The target was a KTSC domain-containing protein from Burkholderiaceae.

Target sequence: MQPYRNVAGNSGVTAFEILRDGIRVRFADGRTYLYTYRESGRTHVEQMKQRARAGRGLSSYISQTHVPYADKTDRRHD

Starting antibody Fv, with heavy chain (HC) and light chain (LC) each numbered sequentially: VH: EVKLVESGGGLVKPGGSLKLSCTASGIDLDGYLTSWVRQIPEKRLEWVASIMLYGSTYYPDSVKGRFTISRDNVRNILYLQMSSLRSEDTALYYCARVGMKEYWGQGTLVTVSS VL: DIVMTQAAFSNPVTLGTSASISCRSTKSLLNQFGFIMLYWYLQKPGQSPQLLIYQVSNRASGVPDRFSSSGSGTDFTLRISRVEAEDVGVYYCAQLLEYPGTFGGGTKLEIK

Predicted complex (target, then binder):
Amino acid sequence: MQPYRNVAGNSGVTAFEILRDGIRVRFADGRTYLYTYRESGRTHVEQMKQRARAGRGLSSYISQTHVPYADKTDRRHD
Amino acid sequence: EVKLVESGGGLVKPGGSLKLSCTASGIDLDGYLTSWVRQIPEKRLEWVASIMLYGSTYYPDSVKGRFTISRDNVRNILYLQMSSLRSEDTALYYCARVGMKEYWGQGTLVTVSS
Amino acid sequence: DIVMTQAAFSNPVTLGTSASISCRSTKSLLNQFGFIMLYWYLQKPGQSPQLLIYQVSNRASGVPDRFSSSGSGTDFTLRISRVEAEDVGVYYCAQLLEYPGTFGGGTKLEIK
């Protein structure tokens, strides 16, 4: 996973991983969610990829648009 | 099978306290907007508490300071702690998980009466 | 607070024909990401509410395509083509732009 820049300094997202048909997002509490075209919708996934690369607005997008995830892992580190 | 099951409702006197539980099976509550919604029979619906994926909480003025929502992500349970209860809090209380396929429980009845 | 307004009853409709249910908000429901945060729910007699439409134009999983919704700004319409007996119930609009969300007062679908 690569670090999320958190340009505004107020996001709970710490890291992300761009996948062909999805994005994996890690939060400060160590939880990681997988968002996929199938479960989350292509539009949401592509919007999330853009915000992840920009380091801005990713957590707000997820919470305000209620994007569902395909899978989760409770890994606190790494 | 996906189920949300509310419990903890009952009869309580004004000024009393009650804690509602919503147990989820077949789905996770973690990472979603989850809420308590109440309904007086044949009346409108009212969101009374919401907890966001990061744990931020929101309440309408009618219950702010008296109700507290929390979520146990390990046990997959949503809670509503109610205190300083009033007769106007009498209602059927649903839990809900927001999503593209949204899930609701059957509700638990809270009656606040002398 | 955003107030959501609905008439208590729809115009009565004959089974197999179309019905429309209107909803108004006191302010625009457009969020910063370009989504209009307007939701439609159906509560059938004796049941919990069920989501029909999210974000104005998206049908929830399992909802038939005879349900559709339109609107922008503050005026919204749910349309039901080919009304069936199972569609009887109370239809609520709701906003989830500002938390906690707010429901309209509900519109009871009437069949002639």
């Amino acid at each position: 996973m690569q670090p999320y820049r958190n340009v505004a300094g107020n996001s709970g997202v710490t890291a992300f991983e761009i996948l062909r048909d999805g994005i994996r997002v890690r939060f400060a509490d160590g939880r990681t969610y997988l968002y996929t075209y199938r479960e989350s919708g292509r539009t949401h996934v592509e919007q999330m990829k853009q915000r992840a690369r920009a380091g801005r607005g990713l957590s707000s997008y997820i919470s305000q648009t209620h994007v569902p995830y395909a899978d989760k892992t409770d890994r606190r580190h790494d | 099978e996906v189920k949300l099951v509310e419990s903890g409702g009952g009869l309580v006197k004004p000024g009393g306290s009650l804690k509602l539980s919503c147990t989820a099976s077949g789905i996770d509550l973690d990472g979603y907007l989850t809420s308590w919604v109440r309904q007086i029979p044949e009346k409108r619906l009212e969101w009374v508490a919401s907890i966001m994926l990061y744990g931020s909480t929101y309440y309408p003025d009618s219950v702010k300071g008296r109700f507290t929502i929390s979520r146990d992500n390990v046990r997959n349970i949503l809670y509503l702690q109610m205190s300083s209860l009033r007769s106007e809090d009498t209602a059927l209380y649903y839990c809900a998980r927001v999503g593209m396929k949204e899930y609701w429980g059957q509700g638990t009845l809270v009656t606040v009466s002398s | 607070d955003i107030v959501m307004t609905q008439a208590a009853f729809s115009n009565p409709v004959t089974l197999g024909t179309s019905a429309s249910i209107s909803c108004r908000s006191t302010k625009s429901l457009l969020n910063q990401f370009g989504f209009i945060m307007l939701y439609w729910y159906l509560q059938k007699p004796g049941q919990s509410p069920q989501l029909l439409i999210y974000q104005v134009s998206n049908r929830a999983s399992g909802v038939p395509d005879r349900f559709s919704s339109s609107g922008s700004g503050t005026d919204f319409t749910l349309r039901i083509s080919r009304v069936e007996a199972e569609d009887v119930g109370v239809y609520y609009c709701a906003q989830l732009l500002e938390y906690p969300g707010t429901f309209g007062g509900g519109t009871k679908l009437e069949i002639k």

All structures and effects on binding described here came from a structure prediction model and its assessment of the interface, not from measurements.

The first variant combined HC L53N in CDR-H2 with HC G99S in CDR-H3, and the modelled interface improved. HC Leu53 had rested against target Phe27, on a strand, and Ile62 and Ser63, on a helix. The polar asparagine kept only the contact with Ser63. HC Gly99 had made no stable contact, whereas serine, with its small hydroxyl-bearing side chain, formed a hydrogen bond to the backbone of target His66, in a loop. Either substitution could have supplied the gain, and both were carried into the baseline.

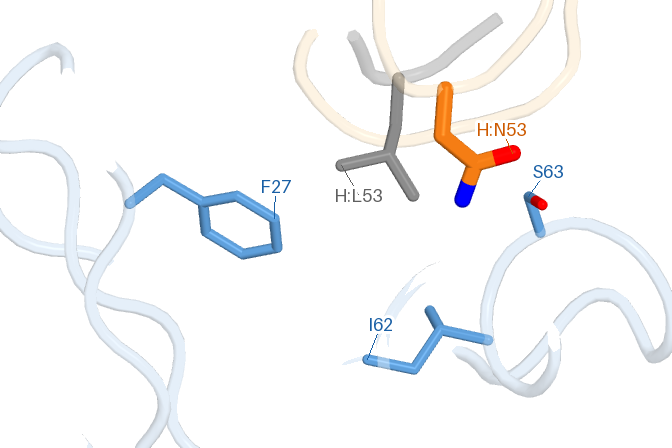
HC L53N beside target Phe27, Ile62 and Ser63, with the old side chain in gray, the new one in orange and target residues in blue. Here and below, any dashes link polar atoms that lie close in one sampled model; a bond that most other predictions lack is treated as absent in the text.

HC D28N, in CDR-H1, was expected to enhance affinity. The aspartate had lain against target Lys72 and formed a salt bridge with it, while the neutral asparagine only grazed Lys72 and target Tyr69. The contacts did not explain the gain, though the result suggested that this salt bridge was dispensable. HC Asn28 joined the baseline.

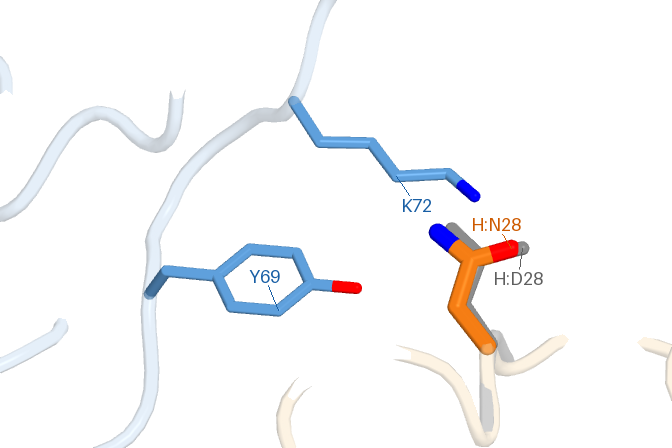
HC D28N with target Tyr69 and Lys72.

With LC F35M, in CDR-L1, the design was far less likely to bind, by the model. The phenylalanine had sat against the helical target residues His44, Tyr61 and Thr65. Methionine reached His44 and Thr65 but not Tyr61, and nearby LC Phe33 lost its contact with target Thr65. A flexible thioether probably could not replace a flat, rigid ring among these aromatic neighbours, so the phenylalanine stayed.

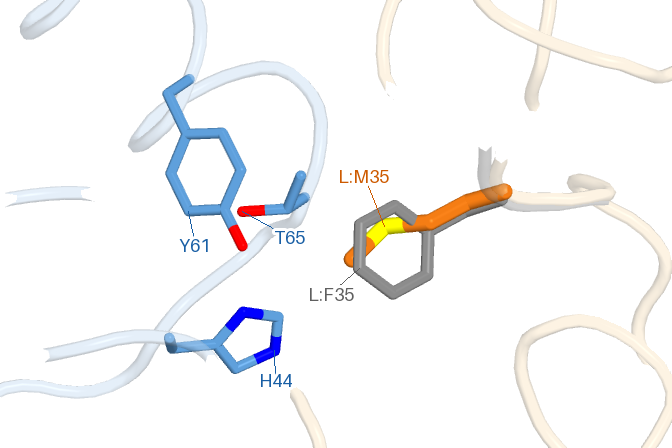
LC F35M with target His44, Tyr61 and Thr65.

Pairing HC E102D in CDR-H3 with LC Q32R in CDR-L1 improved the modelled interface. Neither acidic residue at HC 102 made a stable contact with the target. At LC 32, the glutamine's hydrogen bond to target Gln64 gave way to one from the longer arginine to target Ser60, a turn earlier on the same helix. LC Asn31 also gained a hydrogen bond to the backbone of target Gln64, and LC Met37 came against target His66 as HC Val98 lost touch with it. The changes clustered around CDR-L1, but an indirect effect of HC Asp102 could not be excluded. Both substitutions entered the baseline.

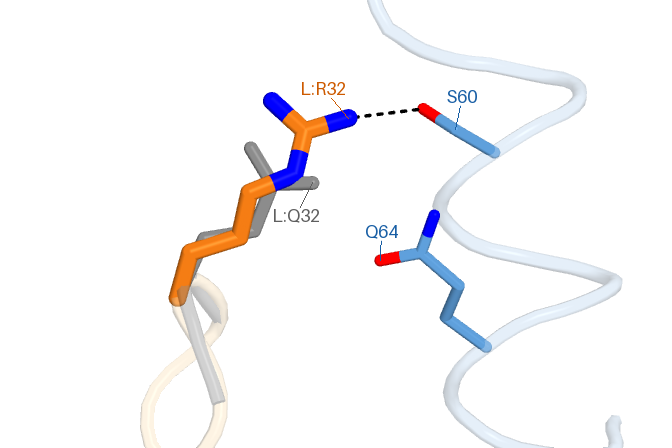
LC Q32R with target Ser60 and Gln64.

HC Y54L, in CDR-H2, left predicted affinity essentially unchanged. Tyrosine had touched target Phe27 and Ser59, and leucine kept only Phe27, so an aliphatic side chain appeared adequate here. The LC Asn31 hydrogen bond and the LC Met37 contact also disappeared, which suggested that neither was essential. The baseline retained the tyrosine.

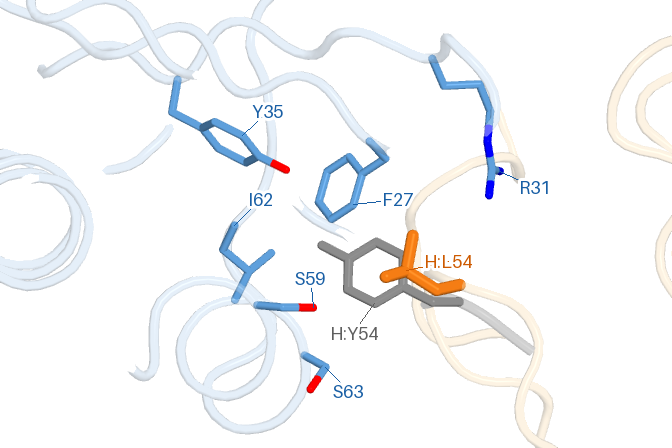
HC Y54L with target Phe27, Ser59 and surrounding residues.

After HC N53F, the modelled interface deteriorated sharply. Where asparagine had met only target Ser63, the ring also reached target Phe27 and Tyr33, while the LC Asn31 and Met37 contacts were lost. Since those same losses had been tolerated with HC Y54L, they were an incomplete explanation. A bulky hydrophobic residue may have made local contacts at the expense of the overall fit, and the substitution was dropped.

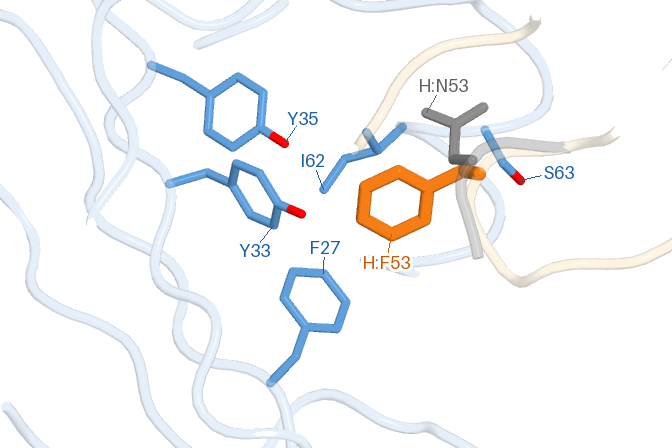
HC N53F with target Phe27, Tyr33, Ile62 and Ser63.

HC Y32L, in CDR-H1, was expected to reduce affinity greatly. The tyrosine had lain along the target loop at Pro68 and Tyr69 and hydrogen-bonded to the Tyr69 backbone. Leucine still touched both residues but lost that bond, and LC Met37 parted from target His66. Hydrophobic contact alone seemed insufficient at this position, so the tyrosine was kept.

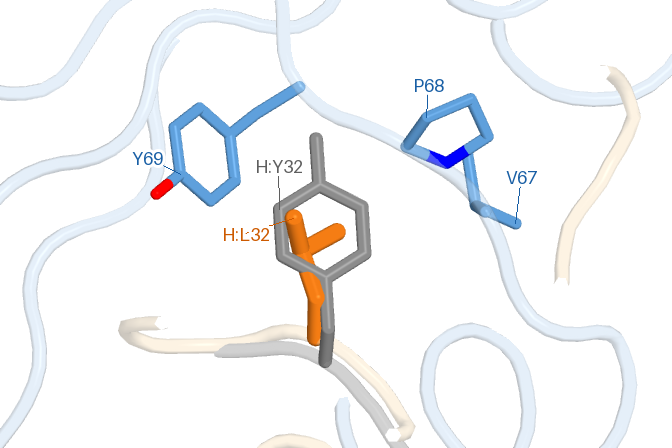
HC Y32L with target Val67, Pro68 and Tyr69.

A variant carrying HC N53Y and LC R32L was much less likely to bind, by the model. HC Tyr53 contacted target Phe27, Ile62 and Ser63 and added a hydrogen bond to the backbone of target Ser59. LC Leu32 could not reproduce the arginine's bond to target Ser60 and merely brushed target Gln64, and the LC Met37 contact was lost. The result agreed with a penalty for bulk at HC 53, although placing leucine beside a polar stretch of helix may also have contributed. Neither substitution was retained.

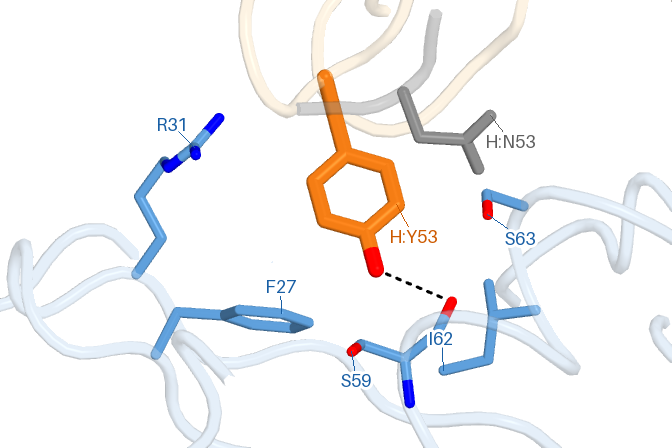
HC N53Y with target Phe27, Ser59, Ile62 and Ser63.

Combining HC N53F with the reversion LC R32Q also lowered predicted affinity by a wide margin. The phenylalanine touched target Phe27, Tyr33, Ile62 and Ser63, and HC Tyr54 exchanged its contact with target Phe27 for one with Ser63. LC Gln32 bonded to target Gln64 in place of Ser60. HC Asn28 gained a hydrogen bond to target Tyr69, while the LC Asn31 and Met37 contacts vanished. HC N53F had been very costly alone, and restoring the glutamine did not rescue it. The baseline stood.

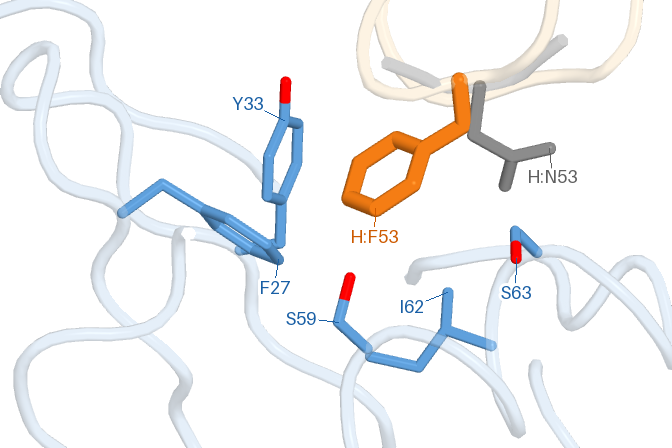
HC N53F with target Phe27, Tyr33, Ile62 and Ser63.

HC M100Y, in CDR-H3, made the design less likely to bind, by the model. Methionine had simply leaned on target Pro68. Tyrosine spread across target His44, Thr65, His66, Val67 and Pro68, with hydrogen bonds to His44 and the Thr65 backbone. These richer contacts did not account for the decline. The ring may have crowded a region already served by LC Phe35 and LC Gln55, and the methionine remained.

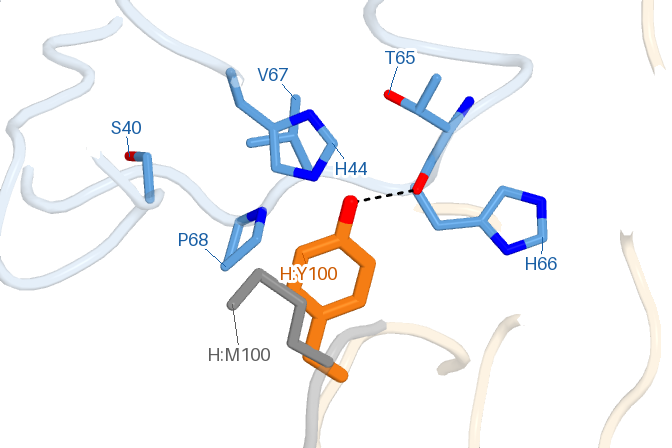
HC M100Y with target His44, Thr65, His66, Val67 and Pro68.

The modelled interface deteriorated severely with HC Y32D. The model could not place this variant on the target with confidence, so no new contacts could be assigned. A short, charged side chain was probably ill suited to covering target Pro68 and Tyr69 or reaching the Tyr69 backbone as tyrosine had. The substitution was discarded.

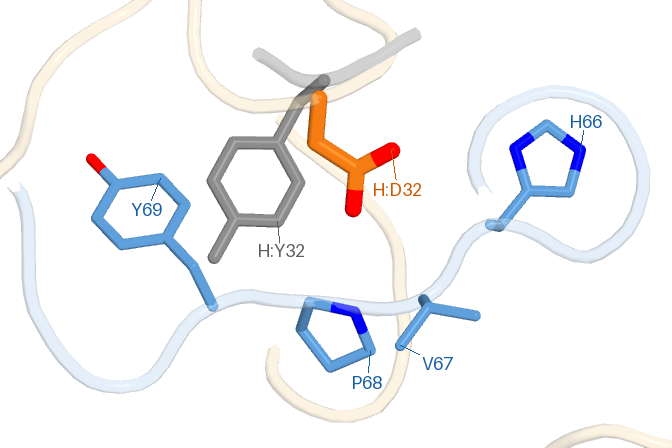
HC Y32D with target His66, Val67, Pro68 and Tyr69.

Returning to the starting residue with HC N53L was expected to reduce affinity. Leucine kept the contact with target Ser63 and regained target Phe27 and Ile62, while the LC Asn31 and Met37 contacts fell away. This variant isolated one half of the first pair and showed that asparagine was favored in its own right, at least in this baseline, where it stayed. Leucine cost less than the aromatic phenylalanine, consistent with a preference for a compact, polar residue.

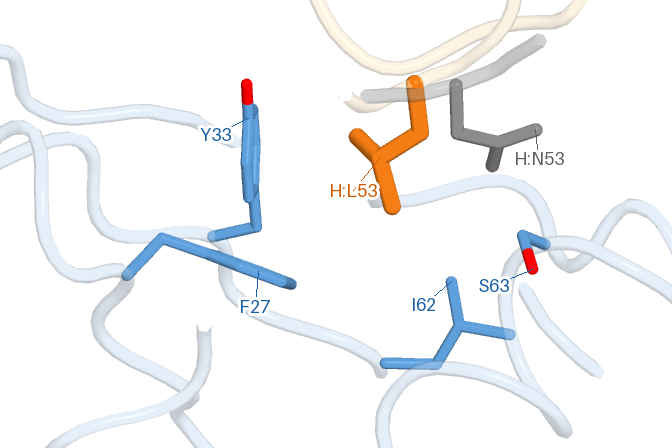
HC N53L with target Phe27, Tyr33, Ile62 and Ser63.

Predicted affinity fell with HC Y32I. Isoleucine touched target Pro68 but lost both the contact and the backbone hydrogen bond with target Tyr69. Other contacts shifted as well. HC Asn28 moved against target Tyr69, HC Asp30 gained a hydrogen bond to it, and HC Tyr54 bonded to the backbone of target Ser59. Meanwhile, HC Asp30 no longer nestled against target Arg31 and Tyr33, and HC Ser99 lost its bond to target His66. Partial compensation might explain why isoleucine fared less poorly than leucine, but the baseline kept tyrosine.

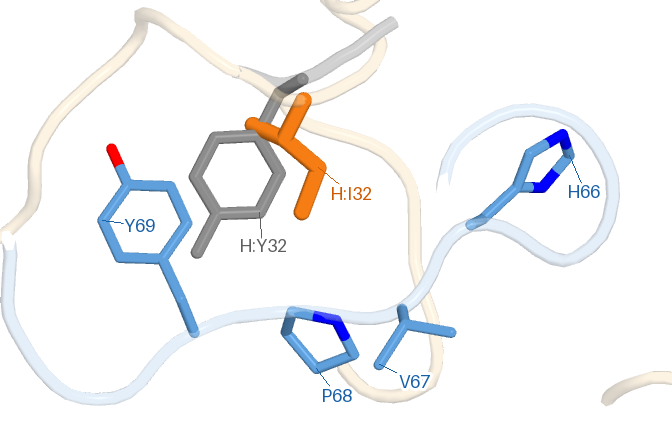
HC Y32I with target His66, Val67, Pro68 and Tyr69.

HC Y32F together with LC Q55P, in CDR-L2, caused a large deterioration of the modelled interface. Phenylalanine preserved the contacts with target Pro68 and Tyr69 but, lacking the hydroxyl, made no bond to the Tyr69 backbone. Proline lost the glutamine's hydrogen bond to the backbone of target Thr65 and made no stable contact of its own. HC Tyr54 traded target Ser59 for a contact with Ile62 and a hydrogen bond to Tyr35, and the LC Asn31 and Met37 contacts disappeared. Each substitution removed a bond to the target backbone, so the cost could not be assigned to either, and both were dropped.

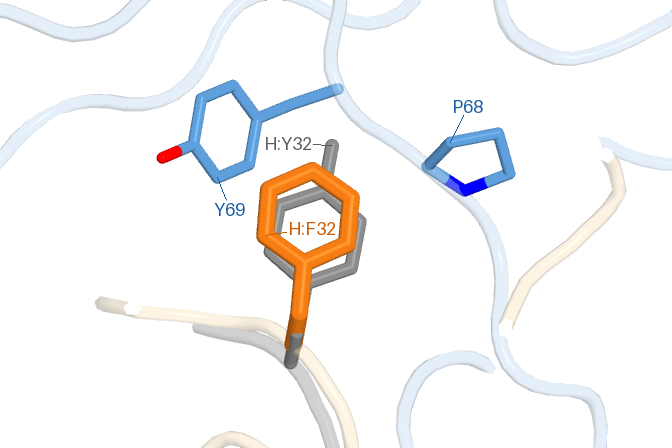
HC Y32F with target Pro68 and Tyr69.

By the model, a variant with HC Y32K and LC Y99W, in CDR-L3, was far less likely to bind. No reliable arrangement of the complex emerged. Lysine replaced the ring that had covered target Pro68 and Tyr69 with a flexible, charged chain, and the larger tryptophan replaced a tyrosine that had hydrogen-bonded to target His66. Either could have been disruptive, and neither was carried forward.

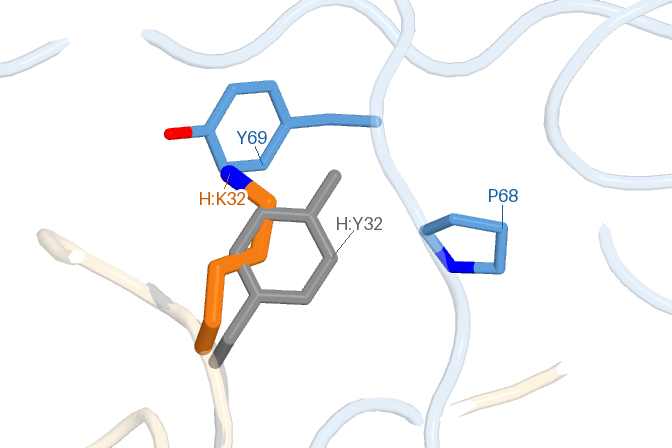
HC Y32K with target Pro68 and Tyr69, shown with the variant laid onto the baseline's pose.

The paired reversions HC S99G and LC R32Q were expected to reduce affinity. Glycine lost the serine's hydrogen bond to the backbone of target His66 and only skimmed that residue. The glutamine again bonded to target Gln64 instead of Ser60. HC Tyr54 gained a hydrogen bond to target Tyr35, and LC Met37 lost target His66. The result supported keeping HC Ser99 and LC Arg32, without separating their contributions.

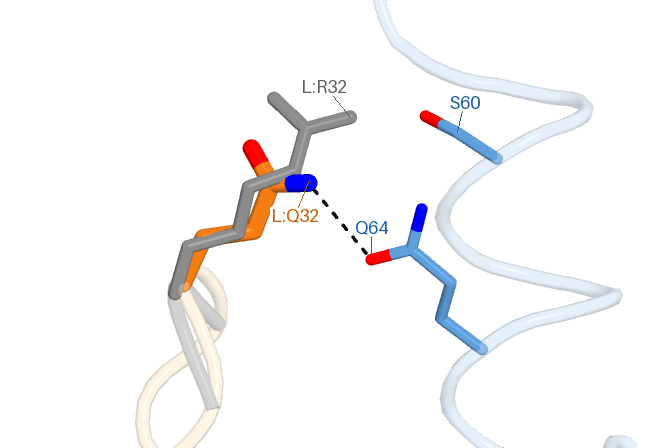
LC R32Q with target Ser60 and Gln64.

LC R32K made no appreciable difference to predicted affinity. Lysine lacked the arginine's hydrogen bond to target Ser60 and made only glancing contact with target Gln64. That bond therefore seemed unnecessary, and the length or positive charge shared by the two side chains may have mattered more. Arginine remained in the baseline.

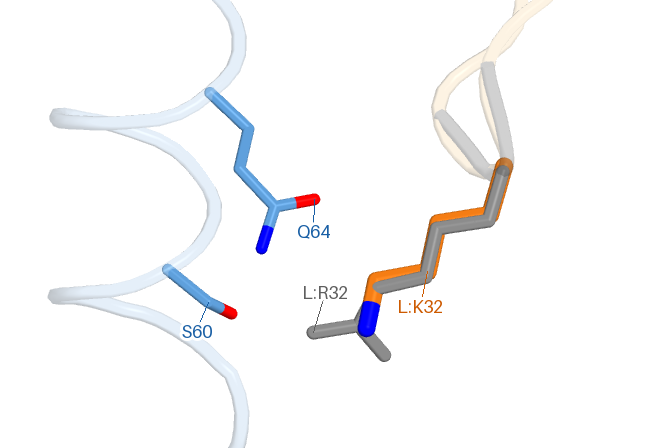
LC R32K with target Ser60 and Gln64.

The best design overall carried HC D28N, L53N, G99S and E102D, together with LC Q32R. Its interface was confidently modelled, and it was predicted to be far more likely to bind than the starting Fv.

Its sequence was: VH: EVKLVESGGGLVKPGGSLKLSCTASGINLDGYLTSWVRQIPEKRLEWVASIMNYGSTYYPDSVKGRFTISRDNVRNILYLQMSSLRSEDTALYYCARVSMKDYWGQGTLVTVSS VL: DIVMTQAAFSNPVTLGTSASISCRSTKSLLNRFGFIMLYWYLQKPGQSPQLLIYQVSNRASGVPDRFSSSGSGTDFTLRISRVEAEDVGVYYCAQLLEYPGTFGGGTKLEIK

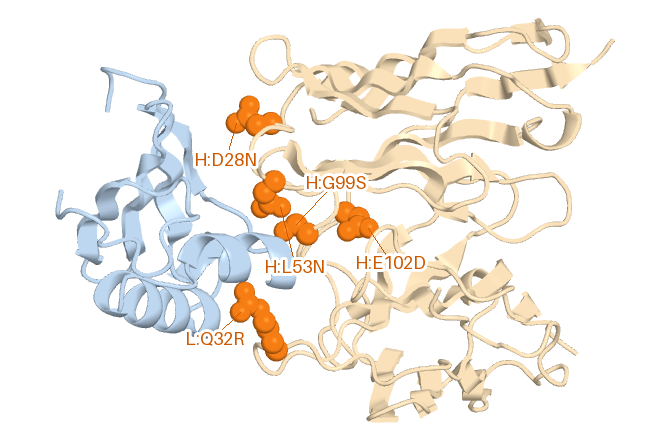
The whole final complex, with the target in pale blue, the binder in pale orange and side chains that differ from the start as orange spheres.

The predictions favored a binder gripping the target's helix from Ser59 to Thr65 and the following loop from His66 to Tyr69. The clearest preferences were for tyrosine at HC 32, covering target Pro68 and Tyr69 while bonding to the backbone, and phenylalanine at LC 35, against target His44, Tyr61 and Thr65. Target His66 was surrounded by hydrogen bonds from HC Ser99, LC Tyr39 and LC Tyr99 and by hydrophobic contacts from HC Leu33, LC Met37 and LC Leu96. LC Gln55 bonded to the target Thr65 backbone, LC Phe33 lay along the helix, and the acidic HC Asp30 paired with target Arg31 and Lys72, although none of these supporting residues was varied alone.

Elsewhere, the model preferred compact, polar asparagine at HC 53, neutral asparagine over aspartate at HC 28, and methionine over tyrosine at HC 100. It accepted arginine or lysine at LC 32 and tyrosine or leucine at HC 54. The predictions argued against replacing HC Tyr32 or LC Phe35, and against adding hydrophobic or aromatic bulk at HC 53 or HC 100, even where the larger side chain touched more of the target.